# Designing a minibinder against a sigma-70 family sigma factor

The target was a sigma-70 family RNA polymerase sigma factor.

Target sequence: MTETSIRPTPRTTAFSLIKTTALDHVAHCDHSEDEPPPPNREMYNDLTSVLENWHAADTLREDSLLLAEWLAVELCGYLYGQLNQDRGRFDQWLRDFGDQVCRSQMHAHPAGPTAVEIMSVVADGLATRSDGLARQRLVRIGVPYLHYVRQDHAVEDAREIALTFALWAGPQLAELMHRDAVRINAYLDSRIS

Starting binder sequence: LEEELKKIEEEVKGANLEKVKELQRRIYEKMMESKDAESALKYLKMLRFIYKVYYYSNGSPEEKREVSRNFVKYLFEFREKFRDQ

Modelled complex:
Amino acid sequence: MTETSIRPTPRTTAFSLIKTTALDHVAHCDHSEDEPPPPNREMYNDLTSVLENWHAADTLREDSLLLAEWLAVELCGYLYGQLNQDRGRFDQWLRDFGDQVCRSQMHAHPAGPTAVEIMSVVADGLATRSDGLARQRLVRIGVPYLHYVRQDHAVEDAREIALTFALWAGPQLAELMHRDAVRINAYLDSRIS
Amino acid sequence: LEEELKKIEEEVKGANLEKVKELQRRIYEKMMESKDAESALKYLKMLRFIYKVYYYSNGSPEEKREVSRNFVKYLFEFREKFRDQ
């Protein structure tokens, strides 16, 4: 995150995270699976700073929920693009992915299963054409989100959810864009502005 | 519901894997016995809370994955049963 005198929004934060993880994926897609890339410490610290800012301003609850929604909607949209808009393939993918998230040796994420739950809510809205009712979608996402994000650990919990979505969404976008950094940058810069 | 979540937290902290799995199963059964999605949702909240509390316990990474896997399994059973609600 560059130095600014204004607060980042949920939307710009979401697309900045996706940009970072998508470009990291492109830069590291030739790495051996035996040598995972190092964690992006700058992204982690930048996101933490944003969340601490919202916490200090007493807007963390609403802003972090909106951040999670932006990320989940983008992730589900990229997956639909990868799966040719096929609802049945998406549902099967999500079930298999949920099982994979829980089996991954790399991370026993406490956010992973809840993020899968949020994705299922978003996917229902996309598939039934109810996505035009943004308030209803936000309420339905809010149930698992606000139960997961505890009041006494709100910054840490919100960060875990957002990083989980970003780490999943960036690679999906990168693959959708055929690992073309120019296309990735053009798309995401247009969404950030 | 808050008192139930506090009791769950105390029960899960320090519990071995088998005790946590039994708790998950009991709550899952109550969830699937519910008449509608709204009634079932409180049990889904309890199941979500269990996997999160267990994640911060002293269990092995493999044990934590198994508890999380059970939650995801039960989540999809909930969604299938109450899909039209």
């Amino acid at each position: 995150m560059t130095e600014t005198s204004i607060r980042p929004t949920p939307r710009t934060t979401a697309f900045s995270l996706i940009k970072t993880t998508a470009l990291d994926h492109v830069a590291h897609c030739d790495h051996s699976e035996d040598e995972p890339p190092p964690p992006n410490r700058e992204m982690y610290n930048d996101l933490t700073s944003v969340l601490e800012n919202w916490h200090a301003a007493d807007t963390l609850r609403e802003d972090s929920l909106l951040l999670a929604e932006w990320l989940a909607v983008e992730l589900c949209g990229y997956l639909y693009g990868q799966l040719n808009q096929d609802r049945g393939r998406f549902d099967q993918w999500l079930r298999d992915f949920g099982d994979q998230v829980c089996r991954s040796q790399m991370h026993a994420h406490p956010a992973g299963p809840t993020a899968v739950e949020i994705m299922s809510v978003v996917a229902d809205g996309l598939a039934t054409r109810s996505d035009g009712l943004a308030r209803q979608r936000l309420v339905r996402i809010g149930v698992p989100y606000l139960h997961y994000v505890r009041q006494d650990h709100a910054v840490e919990d919100a960060r875990e959810i957002a990083l989980t979505f970003a780490l999943w969404a960036g690679p999906q976008l990168a693959e959708l864009m055929h690992r073309d950094a120019v296309r990735i940058n053009a798309y995401l810069d247009s969404r950030i502005s | 519901l808050e008192e139930e979540l506090k009791k769950i937290e105390e029960e899960v902290k320090g519990a071995n894997l088998e005790k946590v799995k039994e708790l998950q199963r009991r709550i899952y059964e109550k969830m699937m016995e519910s008449k509608d999605a709204e009634s079932a949702l409180k049990y889904l909240k309890m199941l979500r809370f269990i996997y999160k509390v267990y994640y911060y316990s002293n269990g092995s990474p493999e044990e934590k994955r198994e508890v999380s896997r059970n939650f995801v399994k039960y989540l999809f059973e909930f969604r299938e049963k109450f899909r039209d609600q």

All structures here were computed, and every statement about binding rests on prediction rather than measurement.

## Helix 4 and its neighbors

The first candidate combined K52V, R69N and F76W, and predicted affinity decreased sharply. The binder's Lys52 had formed a salt bridge with target Asp157 and a hydrogen bond to the backbone of target Tyr148, neither of which a valine side chain can supply. Asn69 likewise gave up a salt bridge to target Asp99. Trp76 kept the phenylalanine's contacts with target Leu94, Arg95 and Val116, so the lost charge pairs were the likelier cause.

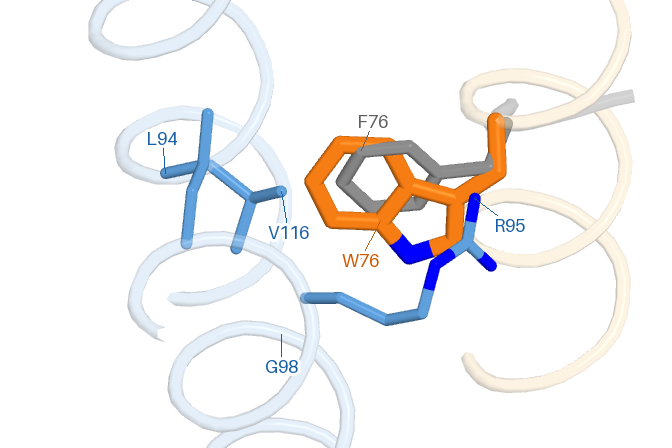
F76W beside target Leu94, Arg95, Gly98 and Val116, with the old side chain gray, the new one orange and target residues blue. Only one of the repeated predictions is pictured each time, with dashes for its possible hydrogen bonds; the description keeps to bonds found in a majority of the models.

Y56L, V72Y and R79Q, also made on the starting design, were strongly disfavored by the calculation. No reliable bound arrangement emerged, leaving only the old contacts to reason from. Binder Val72 had rested against target Gly98, Cys102 and Pro113, where tyrosine may have been too bulky. Glutamine at 79 lacked the charge that had paired with target Asp124.

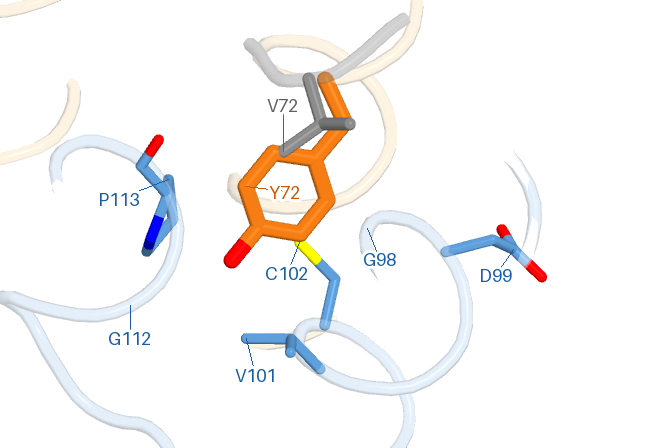
V72Y overlaid on the earlier design's pose, near target Gly98, Cys102 and Pro113.

Pairing P61W with V72Q was predicted to impair binding severely, and again the binder could not be placed with confidence. Its Pro61 had made no consistent contact with the target. Suspicion therefore fell on putting a longer, polar side chain in the snug site of Val72, although tryptophan could also have disturbed the binder's own helix.

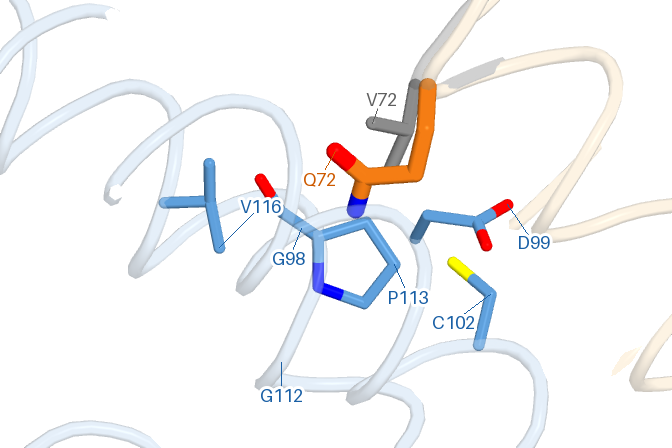
V72Q overlaid on the earlier design's pose, near target Gly98, Cys102 and Pro113.

With A37Y, K45L and S68Q, predicted affinity increased, and this candidate became the working design. Binder Ser68 had only grazed the target, whereas the longer glutamine lay against Pro113 and hydrogen-bonded to the backbone of Ala108. Leu45 preserved the contact with target His147, and Tyr37 just reached target Arg140. The gain came despite the loss of binder Arg69's salt bridge to Asp99, and could not be assigned to any single change.

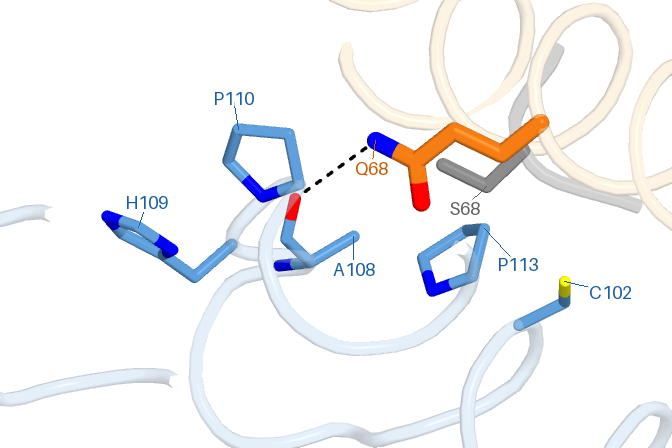
S68Q with target Cys102, Ala108 and Pro113.

The candidate carrying Y37L and R79H underperformed the working design in silico by a wide margin. Binder Arg79 had paired with target Asp91 and Asp124. Histidine, shorter and mostly neutral, merely rested on target Ser120. Position 37 was marginal both before and after, which pointed to the missing salt bridges, though helix 3 also lost packing against the target.

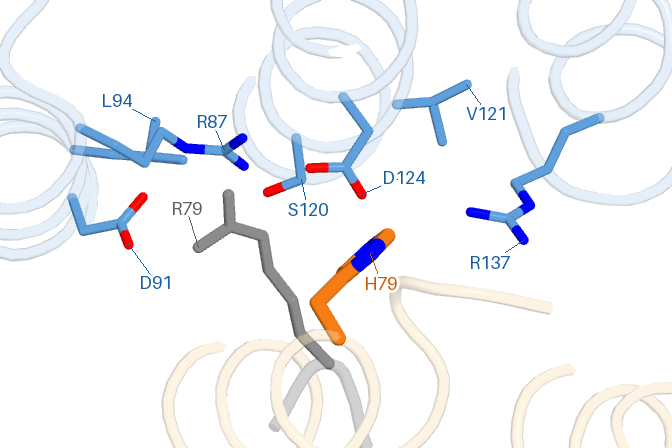
R79H with target Asp91, Ser120 and Asp124.

For F49Y, K52N and R79V, the predicted effect was strongly negative, and no trustworthy complex was obtained. Binder Phe49 had scarcely reached the target, but Lys52 and Arg79 had both paired with target aspartates. Removing positive charges from both binding helices plausibly left too little to fix the binder's orientation.

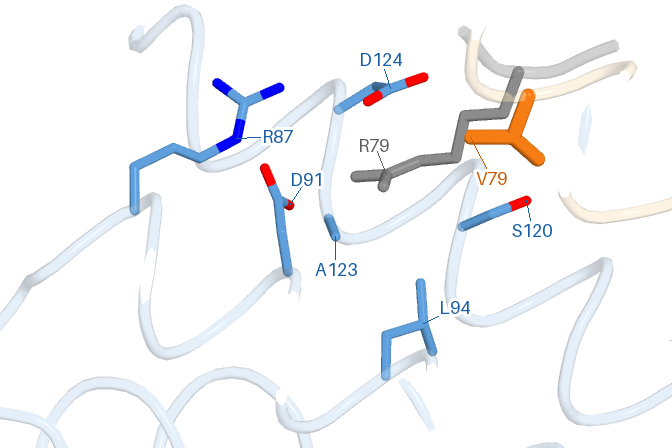
R79V with target Asp91, Ser120 and Asp124.

## The surface around target Pro110 and Pro113

E10K together with F71V was favored by the calculation, and both changes entered the working design. Binder position 10 had no lasting target contact with either charge, while Val71 lay against target Pro113 as phenylalanine had. Nearby, binder Tyr51 exchanged hydrogen bonding with Thr114 for a bond to the Ala108 backbone, and Lys52 settled against Pro110. The smaller side chain may have let the helices reseat, but the contacts gave no clear explanation.

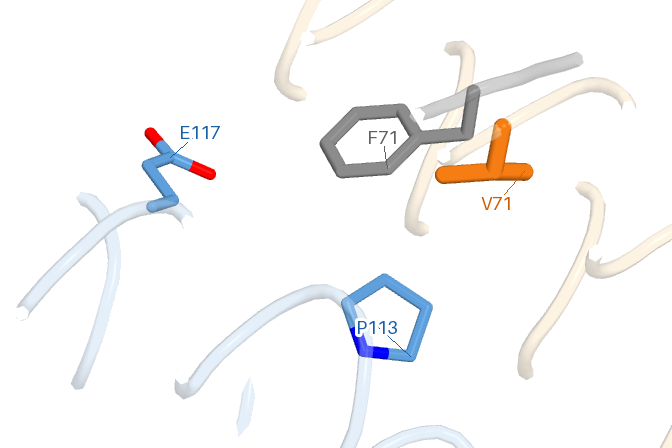
F71V with target Pro113 and Glu117.

Predicted affinity fell steeply with L41A, L44H and R65P. Binder Arg65 had hydrogen-bonded to the backbone of target Cys102. Proline lost that contact and, lacking a backbone NH, may also have strained helix 4. Ala41 no longer reached target Glu117, and His44 only brushed it where leucine had made firm contact.

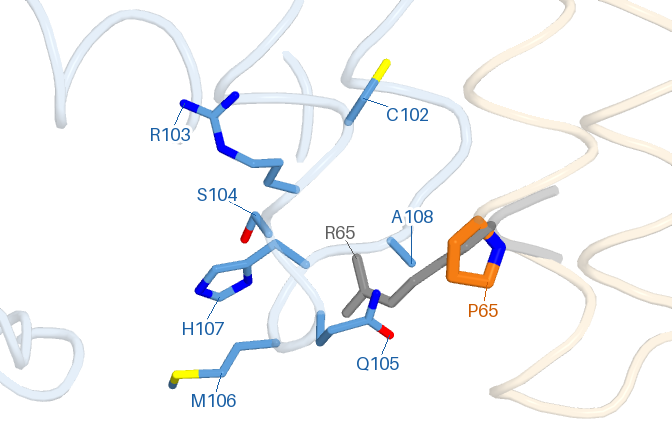
R65P beside the target segment from Cys102 to Ala108.

Y51D, Y55H and Y56R were predicted to impair binding greatly. Asp51 lost the tyrosine's bond to the target Ala108 backbone and most of its contact with Pro110 and Pro113, while His55 retained only Pro110. Arg56 formed salt bridges with target Glu156, Asp157 and Glu160, but these evidently did not compensate. Aromatic rings stack well on prolines, and exposed ion pairs often contribute little because water competes for the charges.

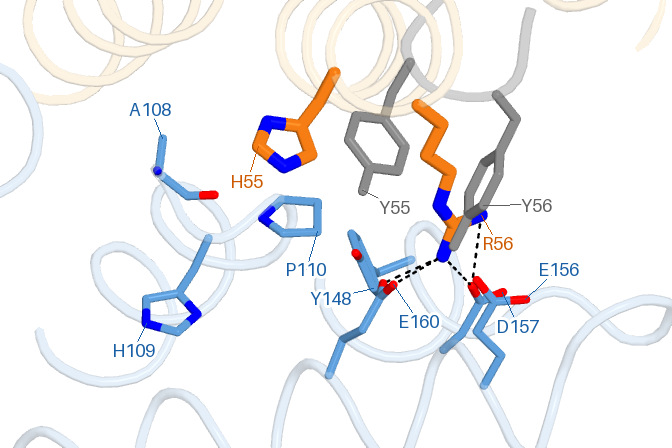
Y56R and Y55H with target His109, Pro110, Glu156, Asp157 and Glu160.

The next candidate, Y55M with Q85F, underperformed badly in silico. Met55 still lay against target Pro110 but left His109, and the binder's Tyr56 lost its hydrogen bond to that histidine. At the binder's C-terminus, Phe85 lacked the backbone hydrogen bond that Gln85 had made to target Arg140. Either change could have been responsible.

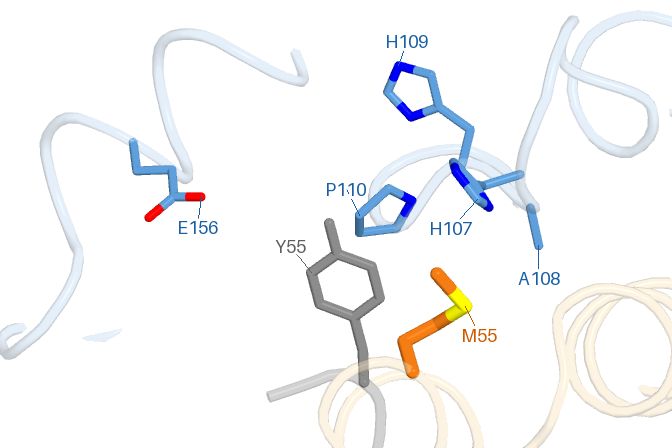
Y55M with target Ala108, His109 and Pro110.

The calculation heavily disfavored Y55R with L75N and produced no dependable binding geometry. Binder Tyr55 had covered target His109 and Pro110, and Leu75 had lain against target Val116 and Glu117. Substituting a charged and a polar side chain probably weakened nonpolar packing on both helices at once.

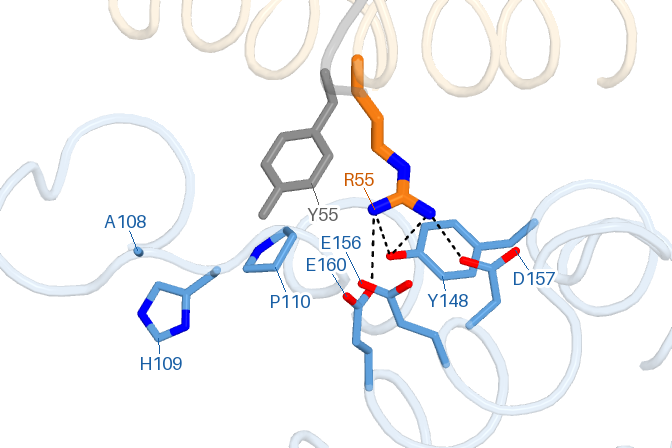
Y55R with target His109, Pro110 and Glu156.

Y55N and Q68F had a large negative predicted effect. Binder Phe68 actually widened its footprint, touching target Val101, Cys102 and Gly112 as well as Pro113. However, Asn55 lost His109, and binder Tyr56 lost its hydrogen bonds to target His109 and Asp157. Extra packing in one place apparently failed to offset disruption in another, or the phenyl ring itself displaced the binder.

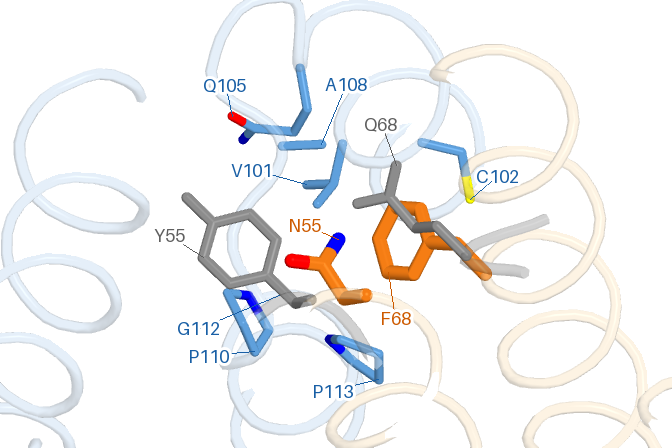
Q68F and Y55N with target Val101, Cys102, Pro110 and Pro113.

N16S, R48K and Q68L were predicted to improve binding, and all three were carried into the working design. Binder Leu68 nestled against target Cys102, Ala108 and Pro113, a largely nonpolar patch suited to leucine. Lys48 kept the arginine's salt bridge to target Glu117 while adding contact with Pro113 and a hydrogen bond to Thr114. Position 16 stayed away from the target, making 48 and 68 the likelier contributors.

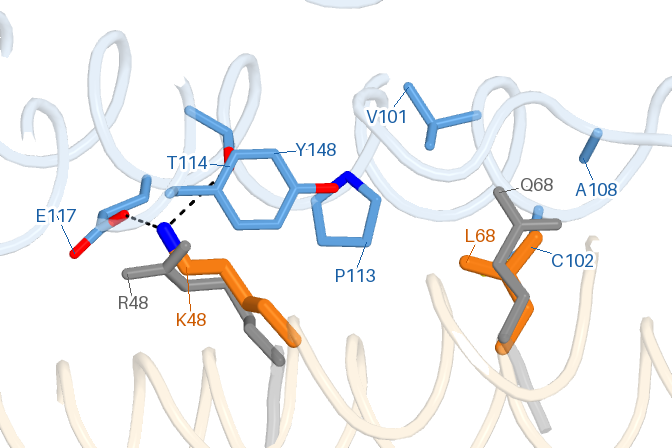
Q68L and R48K with target Cys102, Ala108, Pro113, Thr114 and Glu117.

## The flanks of the interface

With R65L and F76D, predicted affinity decreased. Leucine could not reproduce binder Arg65's hydrogen bonds to the backbone of target Cys102 and Arg103. Phe76 had covered target Leu94, Arg95, Gly98 and Val116, whereas the short, charged aspartate made no persistent contact, presumably leaving that surface bare.

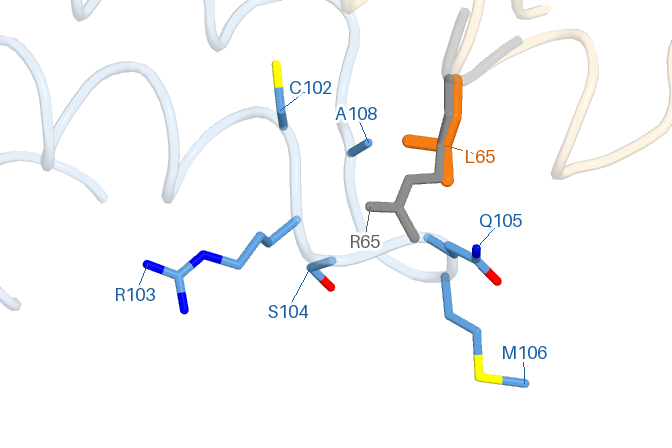
R65L with target Cys102, Arg103 and Ala108.

A candidate with Y55M, Y56S and K64L also underperformed the working design in silico. Met55 maintained contact with target Pro110, and binder position 64 stayed clear of the target. The clearest local loss was at Ser56, which lacked the tyrosine's contact with target His153 and hydrogen bond to Glu156. Binder Glu2 also lost a salt bridge to target Arg150.

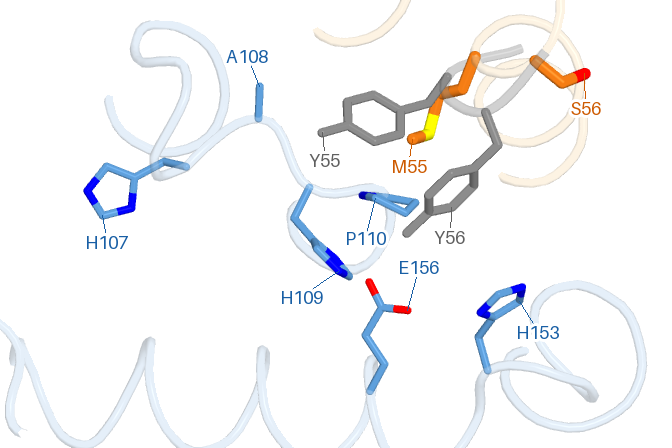
Y55M and Y56S with target Pro110, His153 and Glu156.

## What the predictions favor

The best design overall was the working design established by N16S, R48K and Q68L. It also carried E10K, A37Y, K45L and F71V. It far outperformed the start in silico, and its interface was predicted with confidence.

Final binder sequence: LEEELKKIEKEVKGASLEKVKELQRRIYEKMMESKDYESALKYLLMLKFIYKVYYYSNGSPEEKREVLRNVVKYLFEFREKFRDQ

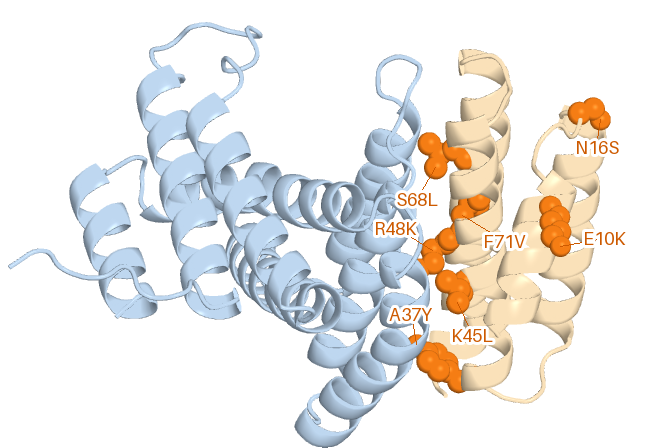
The final complex, with the target pale blue, the binder pale orange and side chains that differ from the start as orange spheres.

Because changes were always combined, these preferences remain inferences. On binder helix 4, the predictions favored compact nonpolar side chains around target Cys102 and Pro113: leucine at 68 and valine at 71 and 72. Leu75 and Phe76 extended that packing toward target Val116 and Leu94, and Arg65 bonded to the adjoining target backbone. On helix 3, they favored leucine at 45 against target Pro144 and His147, tyrosines at 51 and 55 against Pro110, and tyrosine at 56 beside His153 and Glu156.

Positive charge was favored opposite the target's acidic residues, with binder Lys48 facing Glu117, Lys52 facing Asp157, and Arg79 facing Asp91 and Asp124. The calculations argued against removing the charge at 52 or 79, placing large or polar residues at 72, putting polar residues at 75 or 76, and replacing Arg65 or the tyrosines at 51, 55 and 56, even where the candidate gained new contacts in exchange.